Designing a minibinder against an Actinomadura DUF3291 protein

How should a small protein meet a surface where charged and oily groups sit side by side? Our target, a DUF3291 domain-containing protein from Actinomadura, poses this problem. Its site mixes arginines with hydrophobic side chains and exposed backbone, and any polar group that a binder covers must give up some of its water.

The target sequence is: MTRFVRFWKDGGGAAGDGPVHVSMNDYLVHRFRDVPRVARAGLRFRRAWPETEGALGLWLATAGDGRRQISVSVWREPADLKLFVHSPSHRQVVRDFRDAGALITTAWTAERLDRRLIWGQAVERLTGALPEARHH

The starting binder, 68 residues long, is: NEEDPDGNISEEELVALLKRMLKQAKKVGDGDKDFVKMAKIFIMEFFDLDKPDPKLEKKILKKVFKNQ

Computed backbone of the complex, before any changes:
Amino acid sequence: MTRFVRFWKDGGGAAGDGPVHVSMNDYLVHRFRDVPRVARAGLRFRRAWPETEGALGLWLATAGDGRRQISVSVWREPADLKLFVHSPSHRQVVRDFRDAGALITTAWTAERLDRRLIWGQAVERLTGALPEARHH
Amino acid sequence: NEEDPDGNISEEELVALLKRMLKQAKKVGDGDKDFVKMAKIFIMEFFDLDKPDPKLEKKILKKVFKNQ
Repeated sequence: MTRFVRFWKDGGGAAGDGPVHVSMNDYLVHRFRDVPRVARAGLRFRRAWPETEGALGLWLATAGDGRRQISVSVWREPADLKLFVHSPSHRQVVRDFRDAGALITTAWTAERLDRRLIWGQAVERLTGALPEARHH
Repeated sequence: NEEDPDGNISEEELVALLKRMLKQAKKVGDGDKDFVKMAKIFIMEFFDLDKPDPKLEKKILKKVFKNQ
């Protein structure tokens, strides 16, 4: 059984009672030596989360010996995620880390903003994802 | 030990993660200073800190290095 050390951060947006858009990045760092700089990037995003447009919440999680780094971001709607992905800060992270590990990205709709529900949905999706998968 | 009502992990689980990381750091030849730098990042994440907290770092790292 995989044990995740996980941390939630509220976003600044207000959610209604309806569905939310969820994006998961499952990242396996190739070299243990790179774990600190990857974790530091995650910390910077977590600190900025209350000011991130359209963001409702963020799970950050780590497993194993620290090389498995998971983010589960929760958005008011898919367009908010798209703006974030195209932001200069996000493009910088992609540039800095594209070759430092293997990334699997998954997205879905959750019926409501509920951090426990969303974590459960994330865990269900992780059982099929292997760290060796690589995105080009 | 029950899960945090807010869904966050317990301090014991953070210590367990840091012990697994310490084992890997020793295997790859990293010194204690390099490990401590990394551990401080995860401590700040777990406790949602805006700045380092030396008392808290000391508490957690004492548990991590116990029986070393």

The binder's opening loop runs along target V5, R6 and W8 and reaches R115 and R116. Its first helix lies against target V5, F32, T62 and the loop from G64 to G66. Its second helix meets target F7 and the helical stretch from F32 to R46, and the loop that follows reaches target K9, R46 and R47.

All structures and binding effects here come from computation, not measurement. Each variant makes one swap in the current lead, the best design so far.

Predicted binding strength for the D6→K variant is lower than for the starting design. In the binder's opening loop, both residues make a backbone hydrogen bond with target R115, but the neighbouring bond between binder P5 and target R116 is lost. A likely reason for the decline is that the swap brings a positive charge close to two arginines.

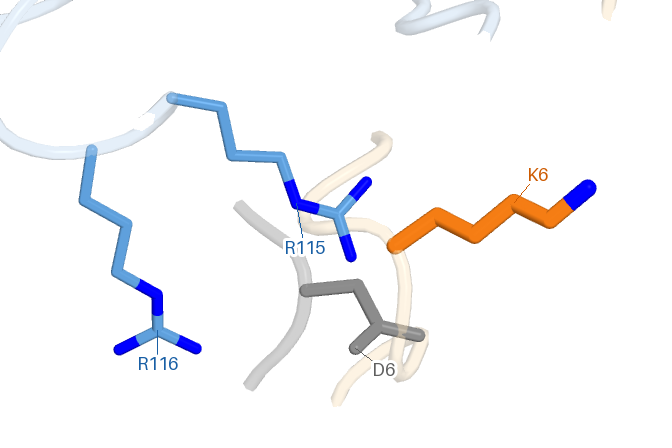
The D6→K swap, with the old side chain in gray, the new one in orange, and target R115 and R116 in blue. Only one of the repeated predictions is pictured each time, with dashes for its possible hydrogen bonds; only those that persist from model to model count as bonds in the text.

If we introduce N8→T, we can expect steady binding. Binder N8, in the same loop, hydrogen-bonds to the backbone of target W8, whereas threonine finds no lasting contact. The bond from binder P5 to target R116 also disappears, so neither bond seems essential here. A tie leaves the current lead in place.

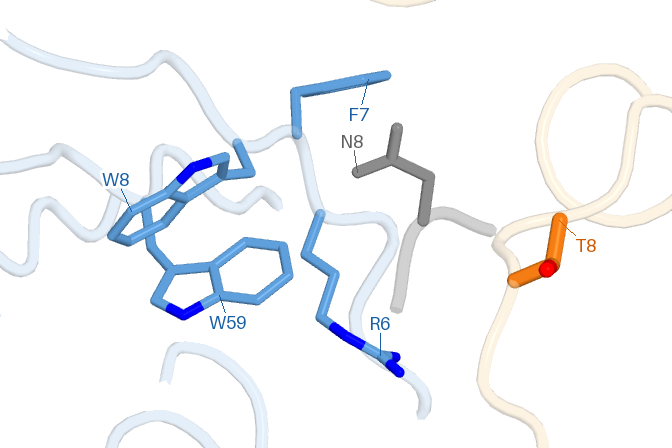
The N8→T swap beside target R6, F7, W8 and W59.

Under F46→H, the modelled affinity moves downward. This second-helix position rests against target F7 with either ring. Elsewhere, binder K37 gains contact with target P36, and binder F42 loses target V35. Histidine is smaller and more polar than phenylalanine, and probably makes a poorer partner for the hydrophobic ring of F7.

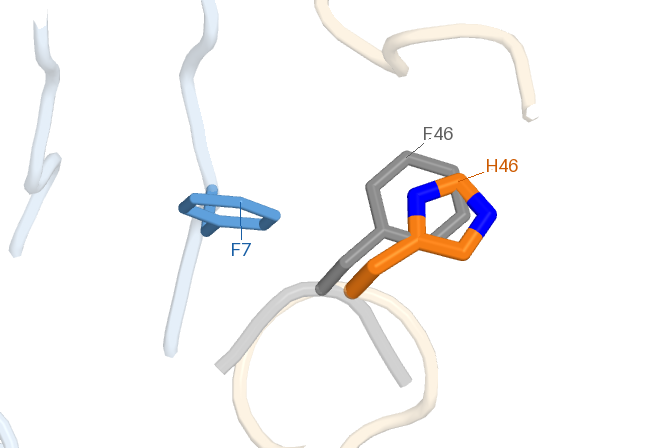
The F46→H swap next to target F7.

Against the target, the G7→D form is predicted to perform far worse than the current lead. Binder G7 makes a backbone hydrogen bond with target R6, which aspartate exchanges for salt bridges to target R115 and R116. The loop's other contacts shift too: binder D6 now bonds to R6, D4 pairs with R116, and P5 lets go of it. Farther away, binder I41 and F42 lose target P36 and V35, respectively. The new charge pairs seem to come at the expense of the overall fit.

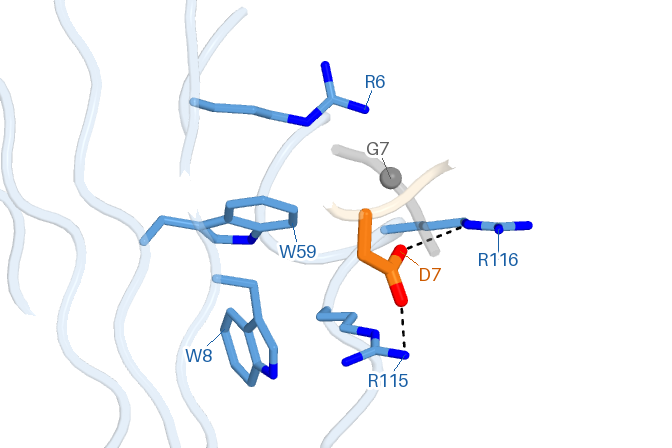
The G7→D swap among target R6, W8, W59, R115 and R116.

Variant E45→L is predicted to be affinity-enhancing. In the second helix, binder E45 lies against target F7 and L43, with hydrogen bonds involving backbone to L43 and R46. Leucine gives up those bonds and keeps the packing. Among several shifts elsewhere, binder I9 reaches target F7 and binder D34 meets target R33. The likely gain is that leucine covers an oily patch without the cost of stripping water from a carboxylate. This variant becomes the current lead.

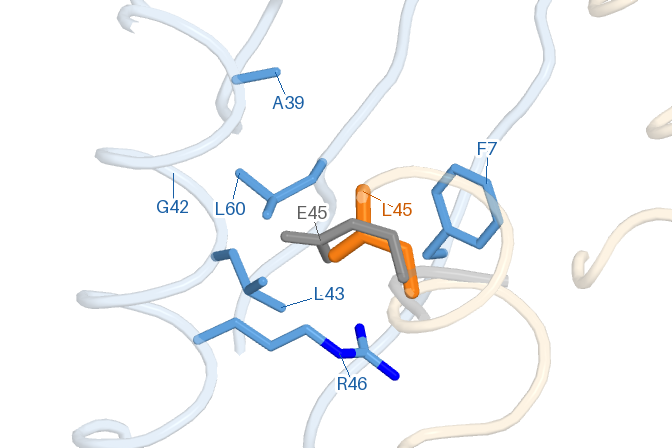
The E45→L swap with target F7, A39, G42, L43, R46 and L60.

Computed binding strength for the G7→E variant seems level with the current lead. Glutamate preserves the backbone hydrogen bond with target R6, while adding a salt bridge to target R115 and contact with R116. Its longer side chain may reach the arginines without displacing the loop as aspartate appears to, although the two swaps are made in different leads. The added contacts bring no clear benefit, and G7 stays.

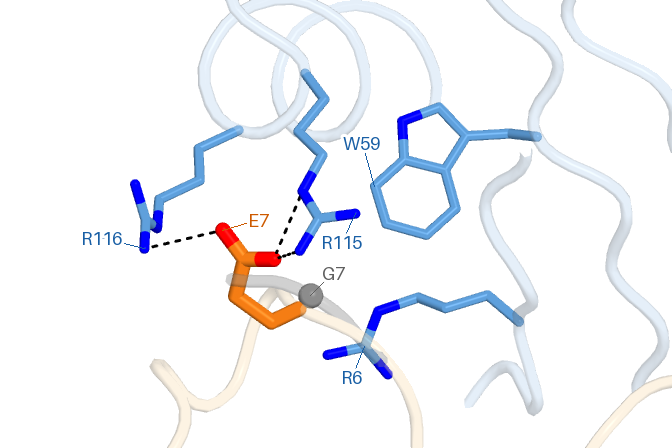
The G7→E swap among target R6, W59, R115 and R116.

If we introduce D34→S, the prediction is for steady binding. Binder D34, in the second helix, leans on target R33, while serine has no stable partner. Binder V28 and D30 engage R33 instead, which may compensate, and a few packing contacts come and go elsewhere. The lead keeps D34.

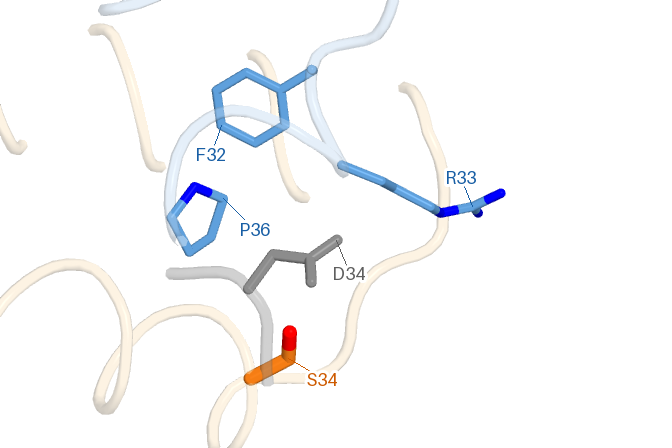
The D34→S swap near target F32, R33 and P36.

Under F42→E, the predicted affinity falls. In the current lead, this second-helix phenylalanine sits against target F7, A39 and T62. Glutamate offers only a hydrogen bond to T62, and other changes include the loss of the bond from binder N8 to target W8. A polar contact seems a poor substitute for a broad nonpolar surface here.

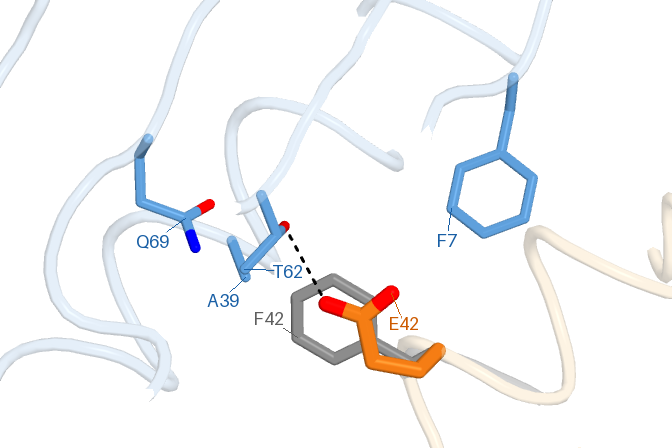
The F42→E swap with target F7, A39, T62 and Q69.

Against the target, the I9→S form is expected to perform better than the current lead. Binder I9, in the opening loop, touches target V5, R6 and F7. Serine keeps the V5 contact, hydrogen-bonds to the backbone of target F4 and R6, and pairs its own backbone with that of R6. Binder N8 also settles against target F7. We can infer that the loop now fits the target strand more closely, outweighing the lost hydrophobic contact. The current lead now carries both S9 and L45.

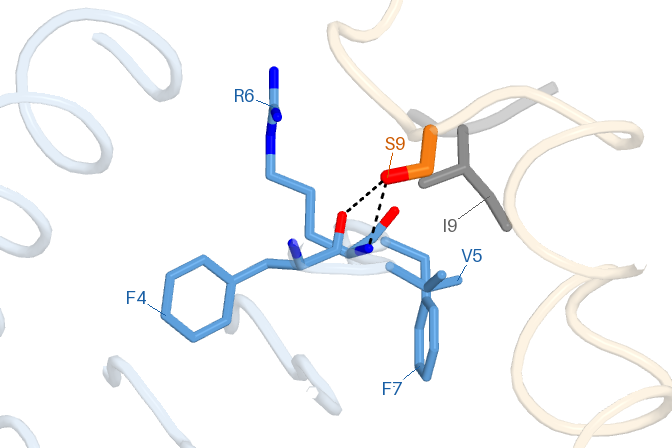
The I9→S swap alongside target F4, V5, R6 and F7.

Variant F42→T is computed to be affinity-lowering. The binder's phenylalanine now spans target V35, A39 and T62, and threonine holds none of them. New contacts from binder D34 and K37 do not make up the difference. Since a small neutral residue and a charged one both lose ground, the common cause is probably the missing hydrophobic bulk.

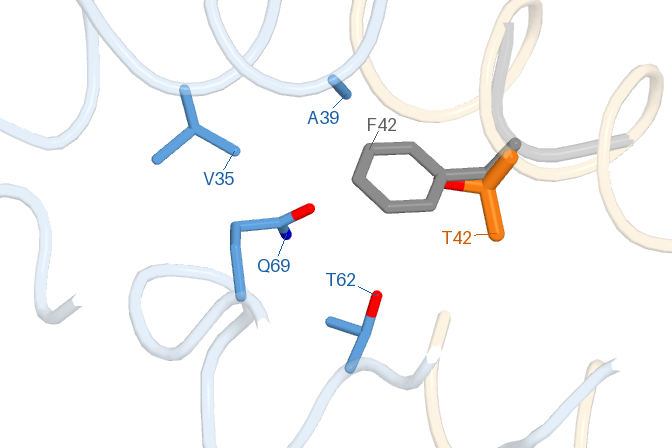
The F42→T swap with target V35, A39, T62 and Q69.

Predicted binding strength for the S9→L variant is lower than for the current lead. Leucine rests on target V5, R6 and F7, much as isoleucine does, and gives up serine's hydrogen bonds to F4 and R6, including the backbone pairing. This supports the idea that hydrogen bonding along the strand matters more here than side-chain packing.

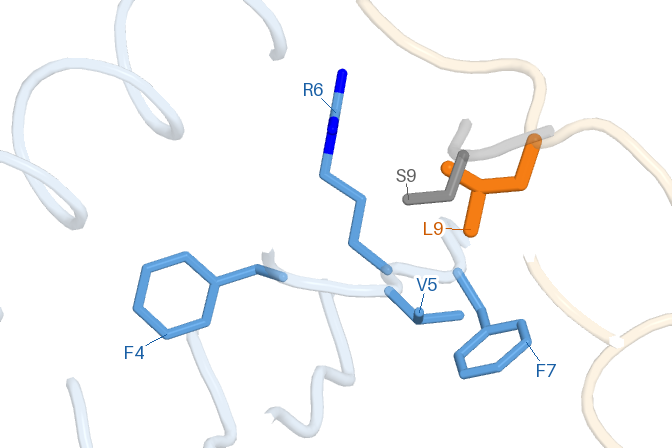
The S9→L swap alongside target F4, V5, R6 and F7.

If we introduce L49→E, the model shows steady binding. Binder L49, in the loop after the second helix, makes a backbone hydrogen bond with target R46, while glutamate keeps no persistent contact. Placing an acid near an arginine does not guarantee a salt bridge, and the lead retains leucine.

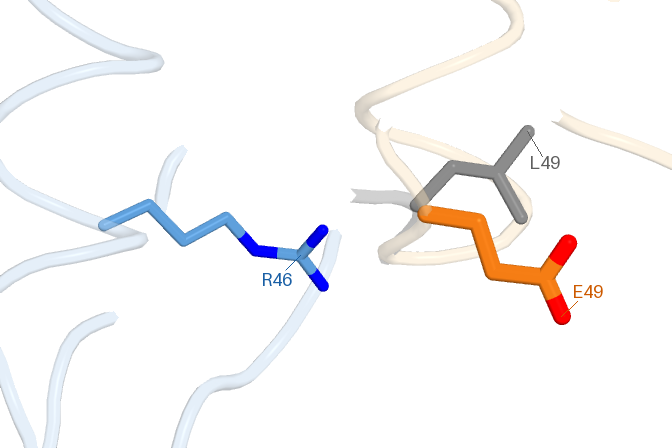
The L49→E swap near target R46.

Under R20→K, the computed affinity hardly moves. From the first helix, binder R20 hydrogen-bonds to the backbone of target G64, whereas lysine only grazes G64 and D65. The bond may be worth little in competition with water, or the retained positive charge may suffice. R20 stays.

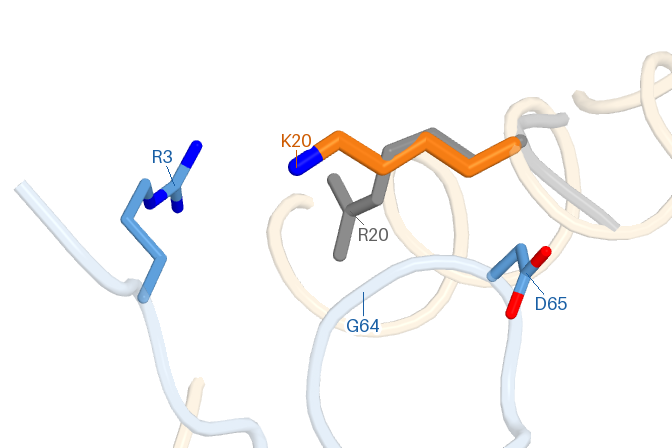
The R20→K swap beside target R3, G64 and D65.

Against the target, the S9→F form is predicted to perform on a par with the current lead. Phenylalanine lies against target V5, R6 and F7 and loses serine's other hydrogen bonds, but it preserves the backbone pairing with R6. Binder E13 and L45 also gain contact with target V5 and R46, respectively. Small size therefore cannot be the whole explanation at position 9. Serine and phenylalanine share the backbone pairing that isoleucine and leucine lack, making it the likelier deciding feature. The lead keeps serine.

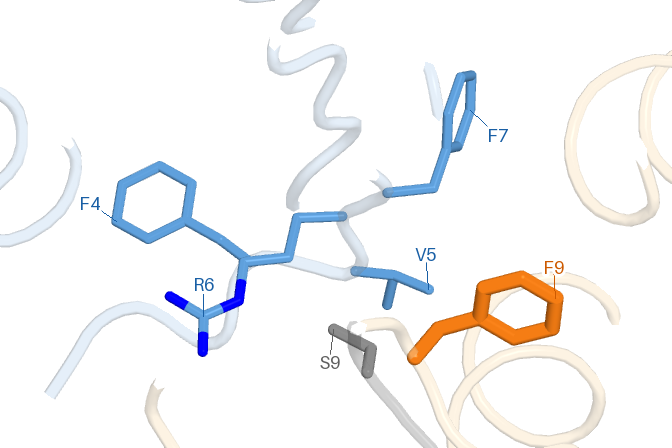
The S9→F swap alongside target F4, V5, R6 and F7.

Variant I41→V is modelled as affinity-preserving. Binder I41, in the second helix, covers target P36, A39, R40 and L43. Valine, one carbon smaller, holds only A39 and R40. That reduced patch appears sufficient, but offers no advantage, so I41 remains.

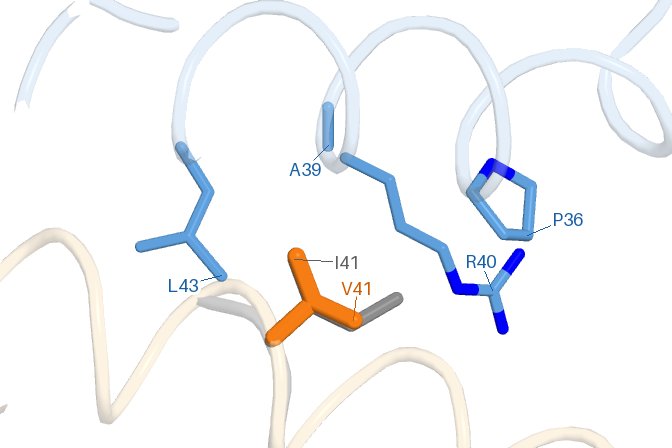
The I41→V swap against target P36, A39, R40 and L43.

Expected binding strength for the D6→E variant is level with the current lead. The salt bridge from binder D6 to target R115 gives way to a backbone hydrogen bond, and binder D30 gains a salt bridge with target R33. Taken with the lysine variant, this suggests that the charge at position 6 matters more than one exact pairing. The lead retains aspartate.

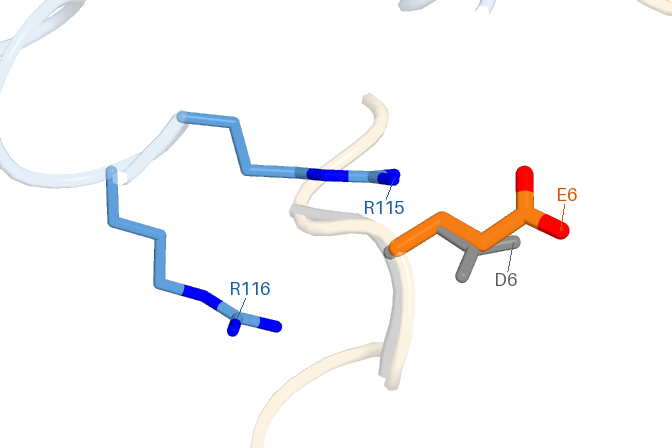
The D6→E swap near target R115 and R116.

If we introduce M38→Q, binding is predicted to hold steady. In the second helix, binder M38 contacts target F32, V35 and P36, and glutamine keeps F32 and P36. Its similar length may let it cover much of the same surface despite its polar tip. The swap is not carried forward.

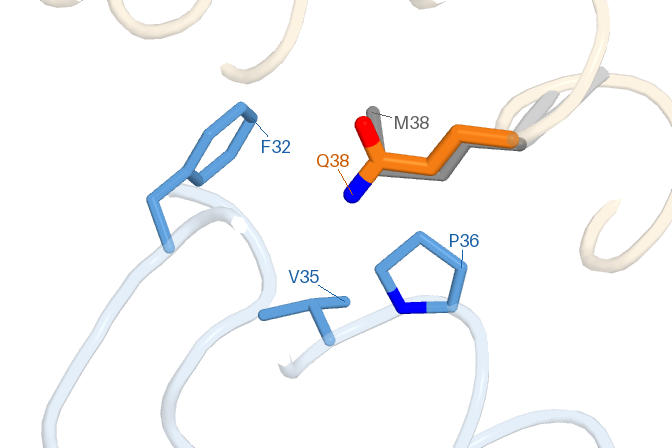
The M38→Q swap with target F32, V35 and P36.

Under F46→Y, the modelled affinity stays about where it is. Binder F46 touches target V5 and F7 in the current lead. Tyrosine keeps only F7, and binder M21 loses target D65. Unlike histidine, tyrosine retains a six-membered carbon ring, which may be why it is tolerated. Phenylalanine stays in the lead.

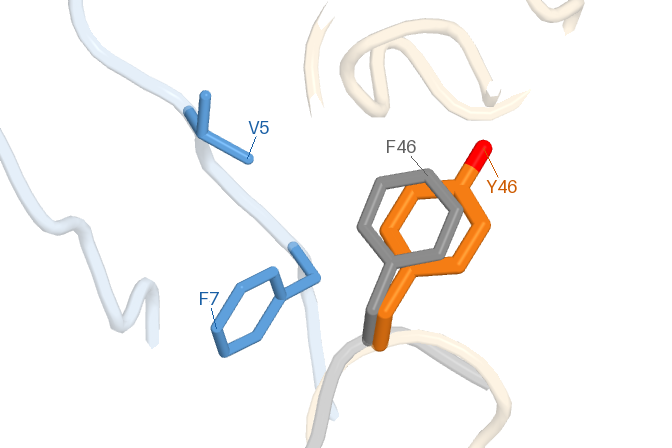
The F46→Y swap next to target V5 and F7.

Against the target, the E3→I form is computed to perform about as well as the current lead. Binder E3, near the start of the chain, forms a salt bridge with target R6 in the starting design but has no lasting contact in the current lead. Isoleucine has none either, consistent with a position that now contributes little, and the swap is not kept.

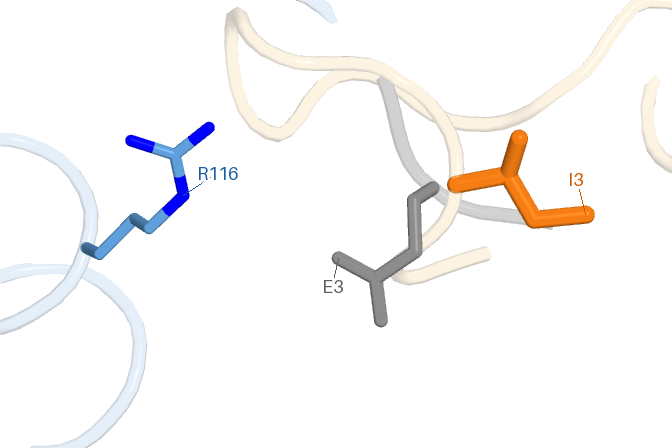
The E3→I swap with target R116.

The best design overall carries E45→L and I9→S. It is predicted to bind far better than the start, and its interface is modelled with confidence.

Its sequence is: NEEDPDGNSSEEELVALLKRMLKQAKKVGDGDKDFVKMAKIFIMLFFDLDKPDPKLEKKILKKVFKNQ

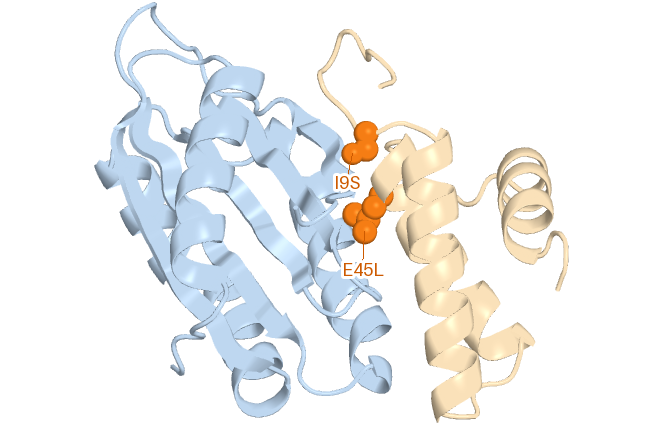
The final complex, with the target in pale blue, the binder in pale orange, and the side chains from I9→S and E45→L as orange spheres.

What does this target want from a binder? The predictions favor a hydrophobic face on the second helix, laid across target F7, V35, A39, L43 and T62. That means leucine over glutamate at binder position 45, a bulky phenylalanine at 42, and phenylalanine or tyrosine at 46. Position 41 accepts isoleucine or valine, and 38 accepts methionine or glutamine. Binder L17, M21, Q24 and A25 extend the packing, and binder D48 pairs with target K9 and R46, though no variant tests these positions.

The predictions also favor an opening loop that hydrogen-bonds along the target from F4 to W8. Serine or phenylalanine at binder position 9 allows backbone pairing with target R6, glycine or glutamate at 7 preserves the neighbouring bond, and an acidic residue at 6 suits target R115. They argue against lysine at 6, aspartate at 7, isoleucine or leucine at 9, glutamate or threonine at 42, and histidine at 46. For all the arginines on this target, they favor keeping the loop's backbone bonds and the helix's nonpolar face over adding salt bridges.